The target, a DUF7683 domain-containing protein: MKIIRVLEVWEKGMEGGFVGTLPLSNELPLDFLYSLFAAEQDKPDPEMKLSYLLDEARLEALQPFVEQAVDFSQFDYILSAHGVPDYE

The starting design, a 90-residue minibinder: SLYMDEFEYEKYVQLFRNAFRKNRKDIEKDKELLSLFEEADRAIDQKDYEKLVEVANKILVQLSKVGLTELVLMIKVLKNATKIYMASLQ

Predicted structure:
């Protein structure tokens, strides 16, 4: 099982919809990612498999690992992880 | 057509539950909002997804009324995931 990480992109507001996903670089270190959300860990998530709401500061911290420019003023973002099968 | 299995849906359930726990202090300032969040949590436990979508719509309205707009995203995401999962169970 290979884990891929994306940012889900949503338009702001009650009427705002899902826009799409932005891939996160495979170079994103897991320990960096875990430390970024450590204060929010009520239950341990050492592989960062859960989904997380992003504030502006965390989004800015992740920007180096996203090729596309993020814009917190226009969009909301969720960090997500998806398991994909390992194929031969 | 979109498909979601139980394991993928559980990620969105956990997103909701984590947000509810983290923001409990702000949510409980409005009794109606707290009651709606608790009702959504019970609907998840009861697997009453039609009820969950209905309650999510009420939460969105109430969040706007009290100005707690930072939680709107989480509820939109849960509602969308629940609709996809319901269709996957057909």
């Amino acid at each position: 099982m290979k884990i891929i990480r994306v940012l889900e992109v949503w338009e702001k507001g009650m009427e705002g919809g899902f826009v799409g996903t932005l891939p996160l670089s495979n170079e994103l270190p897991l320990d960096f990612l875990y430390s970024l959300f450590a204060a929010e860990q009520d239950k341990p998530d050492p592989e960062m498999k859960l989904s997380y709401l992003l504030d502006e500061a965390r989004l800015e911290a992740l920007q180096p690992f996203v090729e596309q420019a993020v814009d917190f003023s226009q969009f909301d973002y969720i960090l997500s992880a998806h398991g994909v099968p390992d194929y031969e | 057509s979109l498909y979601m299995d139980e394991f993928e849906y559980e990620k969105y359930v956990q997103l909701f539950r984590n947000a509810f726990r983290k923001n409990r202090k702000d949510i409980e300032k409005d009794k109606e909002l707290l009651s709606l969040f608790e009702e959504a949590d019970r609907a998840i436990d009861q697997k009453d997804y039609e009820k969950l979508v209905e309650v999510a719509n009420k939460i969105l309205v109430q969040l706007s009324k009290v100005g707690l707009t930072e939680l709107v995203l989480m509820i939109k995401v849960l509602k969308n995931a629940t609709k996809i999962y319901m269709a996957s169970l057909q």

The site centered on the target's strand residues Trp10 and Ile78, flanked by loops carrying Gly13 to Gly16 and Leu50 to Leu53. Binder helix 4 covered Trp10 and the first loop, while helix 1 ran along the second. All structures and outcomes here were predicted by a model, and none was measured. Each variant was compared with the parent sequence, the best design up to that point.

## Variant 1: E8K/K11I

In binder helix 1, Glu8 hydrogen-bonded to the target's His82, and Lys11 to the backbone of its Ala81. Replacing both left predicted binding about the same. Lys8 rested against His82, while Ile11 only grazed target Lys49 and Ser51, so neither hydrogen bond seemed essential. The parent sequence stayed.

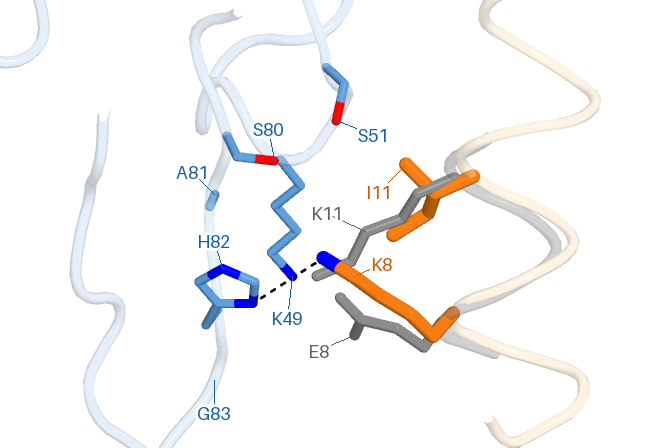
K11I and E8K near target Lys49, Ser51, Ala81 and His82, with old side chains gray, new ones orange and target residues blue. The close-ups each come from a single predicted structure, whose polar contacts are dashed; only those that persist from model to model count as bonds in the text.

## Variant 2: E8K/K76R

E8K was paired with a mutation of binder Lys76, which lay against target Trp10 and hydrogen-bonded to the backbone of Glu11, Gly13 and Gly16. This variant was less likely to bind, by the model. Arg76 kept the hydrogen bonds but lost Trp10, and Lys8 had no lasting partner. Arginine's broader tip may fit this loop less well.

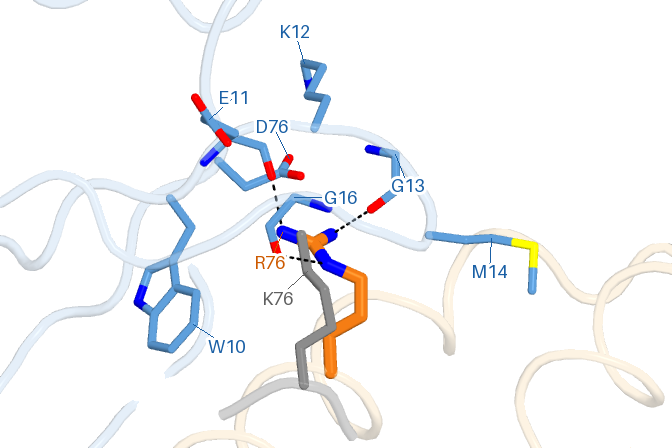
K76R beside target Trp10, Glu11, Gly13 and Gly16.

## Variant 3: R21E

Binder Arg21 formed a salt bridge with target Asp42. Reversing its charge made little difference to the modelled interface, and the mutation was not kept. Glu21 made no stable contact, suggesting that the bridge was worth little, as is common where water competes for charges.

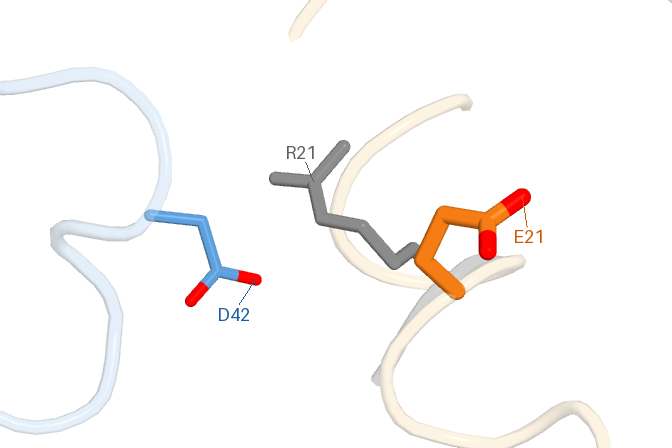
R21E beside target Asp42.

## Variant 4: V72F

Val72, in binder helix 4, scarcely reached target Gly13 and Met14. With phenylalanine there, the design was predicted to bind much more tightly, and it became the parent sequence. The ring packed against both residues. Glycine leaves its backbone exposed and methionine is flexible and nonpolar, which probably suited a broad aromatic face.

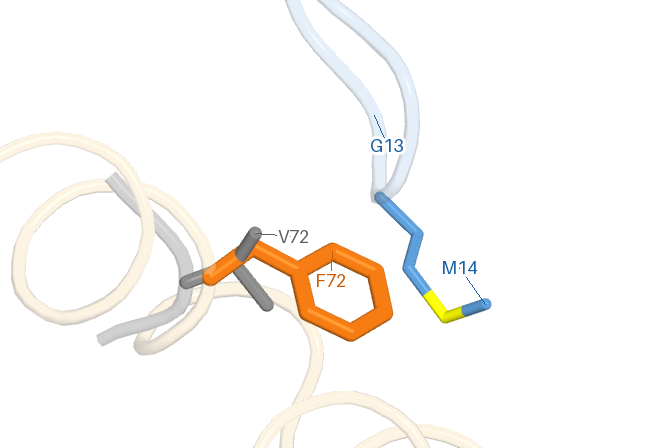
V72F beside target Gly13 and Met14.

## Variant 5: E8S/K11N/V61F

In the new parent sequence, Lys11 hydrogen-bonded to the backbone of target Lys49 and Ala81. Binder Glu8 brushed target Ala81 and His82, and binder Val61 brushed Met14. The modelled interface deteriorated when all three changed. Ser8 and Phe61 remained marginal, while the shorter Asn11 kept the Lys49 bond but lost Ala81. Variant 1 had tolerated that loss, so the cause was unclear.

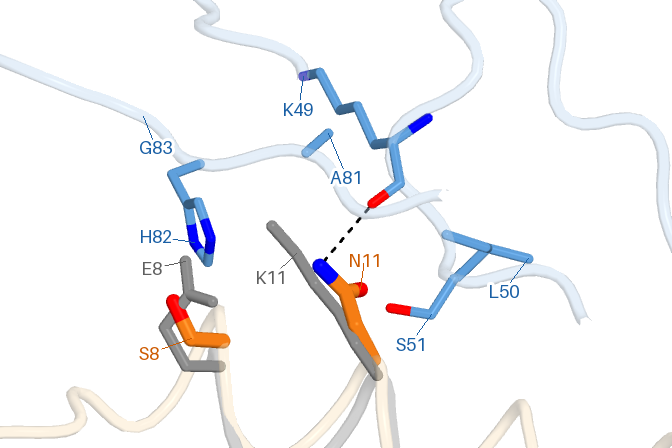
K11N and E8S near target Lys49, Leu50, Ala81 and His82.

## Variant 6: L73Y/K76Y

Binder Leu73 sat among target Trp10, Leu53, Asp76 and Ile78, while binder Lys76 held the Gly13 loop. Two tyrosines made binding far less likely, by the model. No reliable bound arrangement emerged, leaving no contacts to interpret. Crowding and the loss of lysine's hydrogen bonds were both plausible causes.

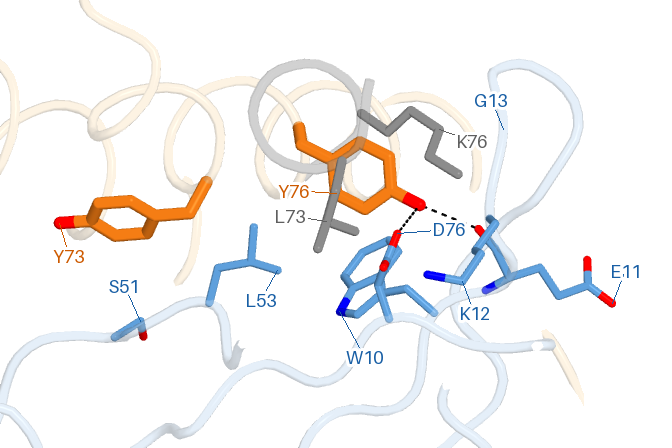
K76Y and L73Y with target Trp10, Gly13, Leu53 and Asp76.

## Variant 7: E8Q/L15I/V61L

Binder Leu15 lay against target Ser51, Tyr52 and Leu53, whereas binder Glu8 and Val61 made only glancing contacts. The triple mutant was predicted to bind more weakly. Ile15 traded Tyr52 for target Ile78, Leu61 reached target Met14, and Gln8 had no regular partner. Isoleucine's branching may have fitted poorly, though no variant tested it alone.

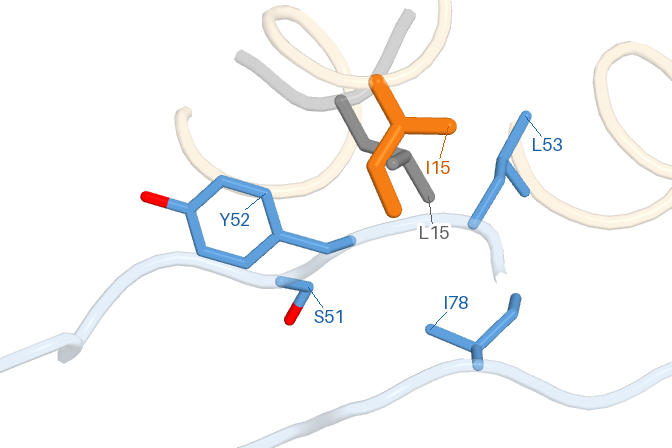
L15I among target Ser51, Tyr52, Leu53 and Ile78.

## Variant 8: K22I/N80R

Binder Lys22 formed a salt bridge with target Glu40 but also sat near the positive Arg58. Binder Asn80 touched target Trp10. The modelled interface improved, and both mutations were carried forward.

Ile22 packed against target Ala39 and Glu40, and Arg80 spanned target Trp10 and Phe18. Nearby, binder Arg21 exchanged its salt bridge for a hydrogen bond to the Ala39 backbone. Relief of charge repulsion, wider coverage of the aromatic rings, or both could have helped.

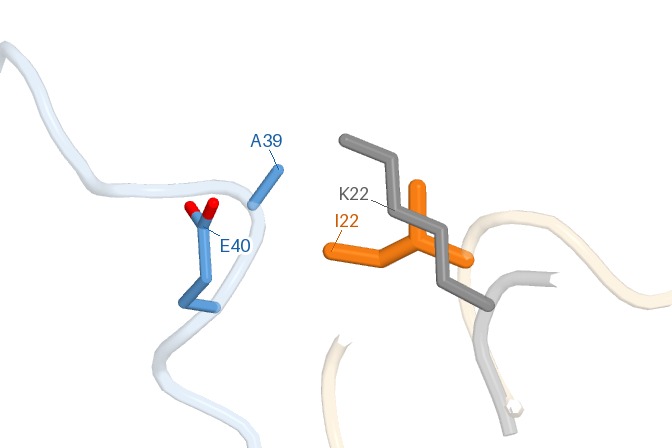
K22I beside target Ala39 and Glu40.

## Variant 9: S64N/F72M/M74V

Binder Phe72 covered target Gly13 and Met14, while binder Ser64 and Met74 skimmed Met14 and Leu53, respectively. Predicted binding weakened with these three replaced. Met72 retained both partners and Val74 packed against Leu53, but Asn64 sat free, and some helix 1 contacts disappeared. Losing the flat ring may have mattered, but its effect could not be separated from the others.

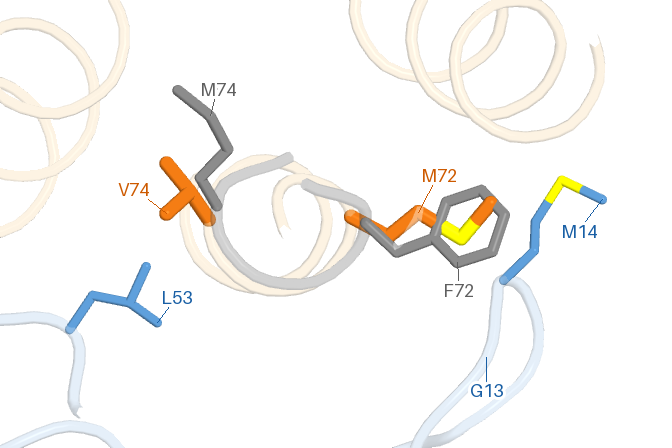
F72M and M74V with target Gly13, Met14 and Leu53.

## Variant 10: M74W/K76L

Binder Met74 lightly touched target Leu53, and binder Lys76 bonded to the backbone of the Gly13 loop. Mutating both made the modelled interface deteriorate sharply, and the binder could not be placed with confidence. Leucine's side chain cannot donate hydrogen bonds, a likely problem here, although tryptophan's bulk may have contributed.

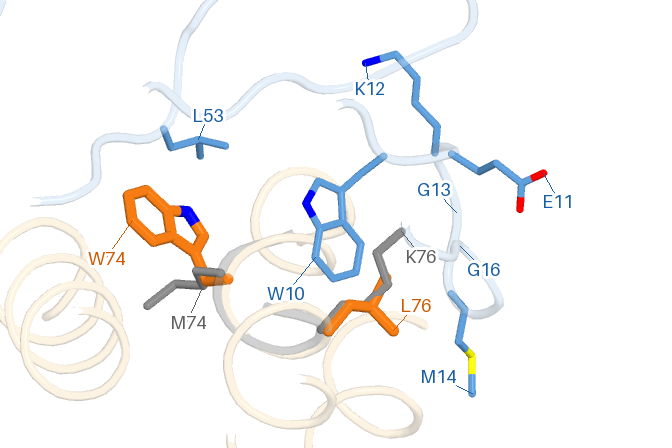
K76L and M74W with target Trp10, Gly13, Gly16 and Leu53.

## Variant 11: N18H/K76S

Binder Asn18, which hydrogen-bonded to the backbone of target Glu40, changed along with the loop-binding Lys76. The result was predicted to bind far more weakly. His18 hardly reached Glu40, and Ser76 touched target Trp10 but made none of the loop hydrogen bonds. Serine was probably too short, though His18 may share the blame.

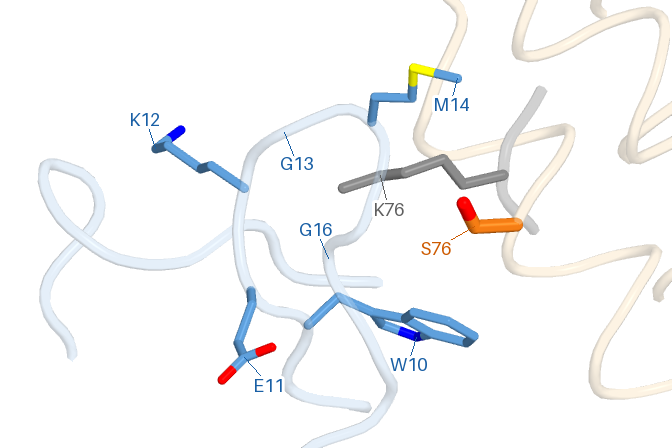
K76S beside target Trp10, Glu11, Gly13 and Gly16.

## Variant 12: V77A

Binder Val77 contacted target Trp10 and Ile78. Trimmed to alanine, it gave a design about as likely to bind, by the model, and the parent sequence stayed. Ala77 kept Trp10 and gave up Ile78, while binder Met74 settled against target Leu53. A small side chain seemed sufficient here.

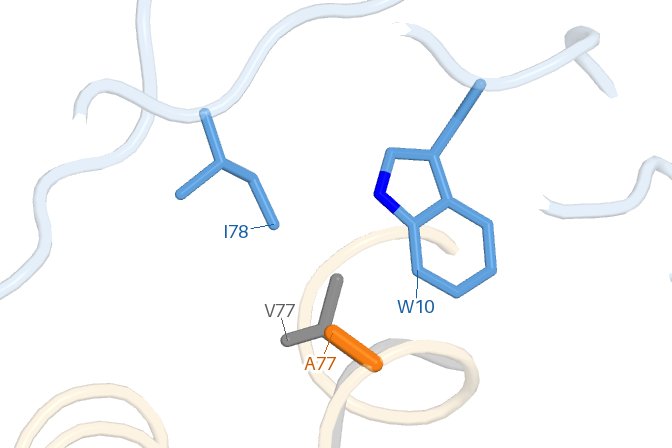
V77A beside target Trp10 and Ile78.

## Variant 13: F72T

This time binder Phe72, lying over target Gly13 and Met14, was changed alone. The modelled interface deteriorated greatly. Thr72 only grazed the pair, and binder Leu15 lost target Ser51 and Ile78. Threonine is shaped much like the original valine and probably left the loop similarly uncovered.

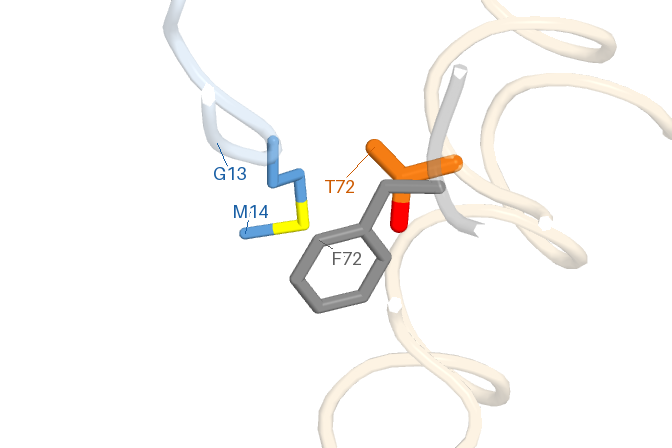
F72T beside target Gly13 and Met14.

## Variant 14: Y12S/M74W

Binder Tyr12 hydrogen-bonded to the target's Glu8, and binder Met74 brushed its Leu53. By the model, this pair of mutations made binding less likely. Ser12 lost the contact, and Trp74 packed against Leu53 while binder Leu15 lost its place there. Either change could have been costly. Since M74W did less harm here than in variant 10, K76L probably added to that earlier drop.

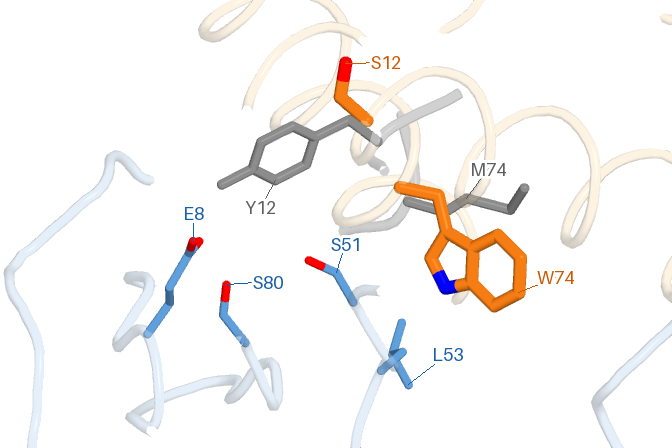
Y12S and M74W with target Glu8, Ser51, Leu53 and Ser80.

## Variant 15: E10Y/L73V/V77A

Binder Glu10 had no consistent target contact. Binder Leu73 and Val77 both touched target Trp10 and Ile78, with Leu73 also reaching Leu53 and Asp76. The variant was predicted to bind more tightly, and all three mutations entered the parent sequence.

Tyr10 gained a contact with target Leu50, Val73 kept all its partners but Leu53, and Ala77 kept Trp10. V77A alone had been neutral, so the gain may have come from tyrosine covering a nonpolar side chain, a closer fit of the slimmer helix 4, or both.

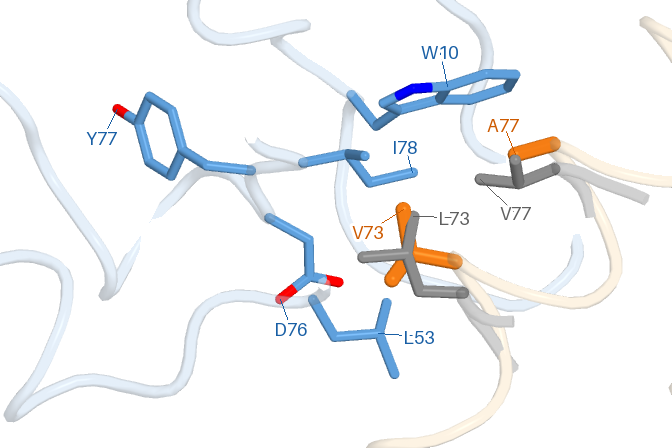
L73V and V77A with target Trp10, Leu53, Asp76 and Ile78.

## Variant 16: Q14I

Binder Gln14 also rested on target Leu50. Isoleucine left predicted binding essentially unchanged and was not adopted. Ile14 made only slight contact with Leu50, suggesting that close packing from this position was dispensable.

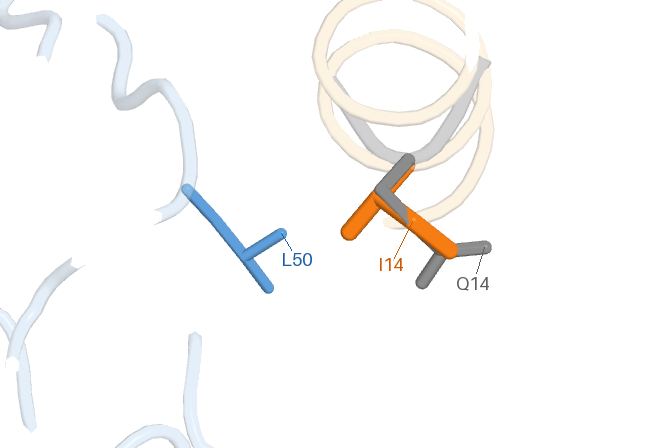
Q14I beside target Leu50.

## Variant 17: V61I/F72N/R80V

On the binder, Val61 skimmed target Met14, Phe72 covered target Gly13 and Met14, and Arg80 spanned target Trp10 and Phe18. The modelled interface held roughly level with all three replaced, and the parent sequence stayed. Ile61 and Asn72 made only faint contacts, and Val80 lost Phe18. Given the cost of F72T, the contacts did not explain this tolerance, but the ring was evidently not required in every sequence.

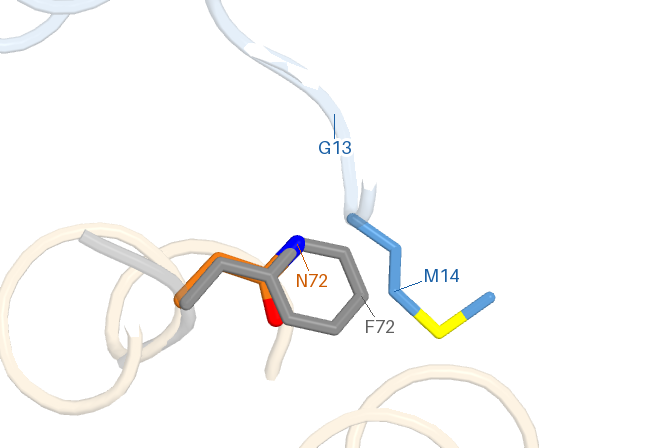
F72N beside target Gly13 and Met14.

## What the target wants

The best design was variant 15, carrying E10Y/K22I/V72F/L73V/V77A/N80R: SLYMDEFEYYKYVQLFRNAFRINRKDIEKDKELLSLFEEADRAIDQKDYEKLVEVANKILVQLSKVGLTELFVMIKALKRATKIYMASLQ

It was predicted to bind much more tightly than the start, with a confidently modelled interface.

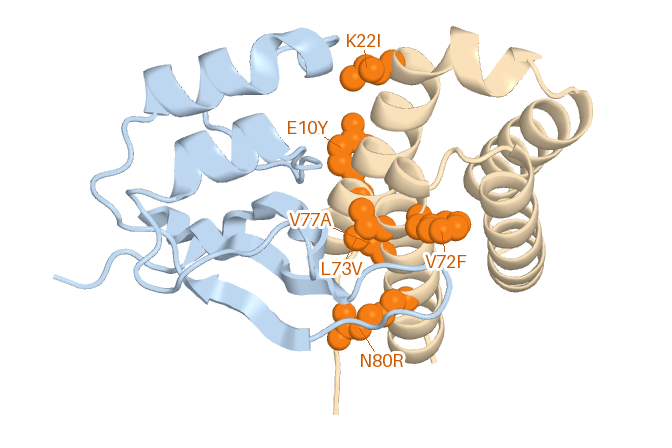
The final complex, with the target pale blue, the binder pale orange and side chains that differ from the start as orange spheres.

On binder helix 4, the predictions favored Lys76, whose long chain lay on target Trp10 and whose amine bonded to the backbone of Glu11, Gly13 and Gly16. Every variant replacing it fared worse, though each carried a second mutation. Phenylalanine at binder position 72, over target Gly13 and Met14, gave the clearest single gain. Compact nonpolar residues at 73 and 77 suited the Trp10 surface, and Arg80 extended the contact to target Phe18.

On helix 1, the favored design kept Leu15 against target Tyr52, Leu53 and Ile78, and Tyr12 bonded to target Glu8. It added Tyr10 over target Leu50 and an uncharged Ile22 beside target Glu40, each as part of a combination. The salt bridge from binder Arg21 mattered little. The predictions argued against valine or threonine at 72 and against giving up Lys76, and, less certainly, against large aromatic residues at 73 or 74.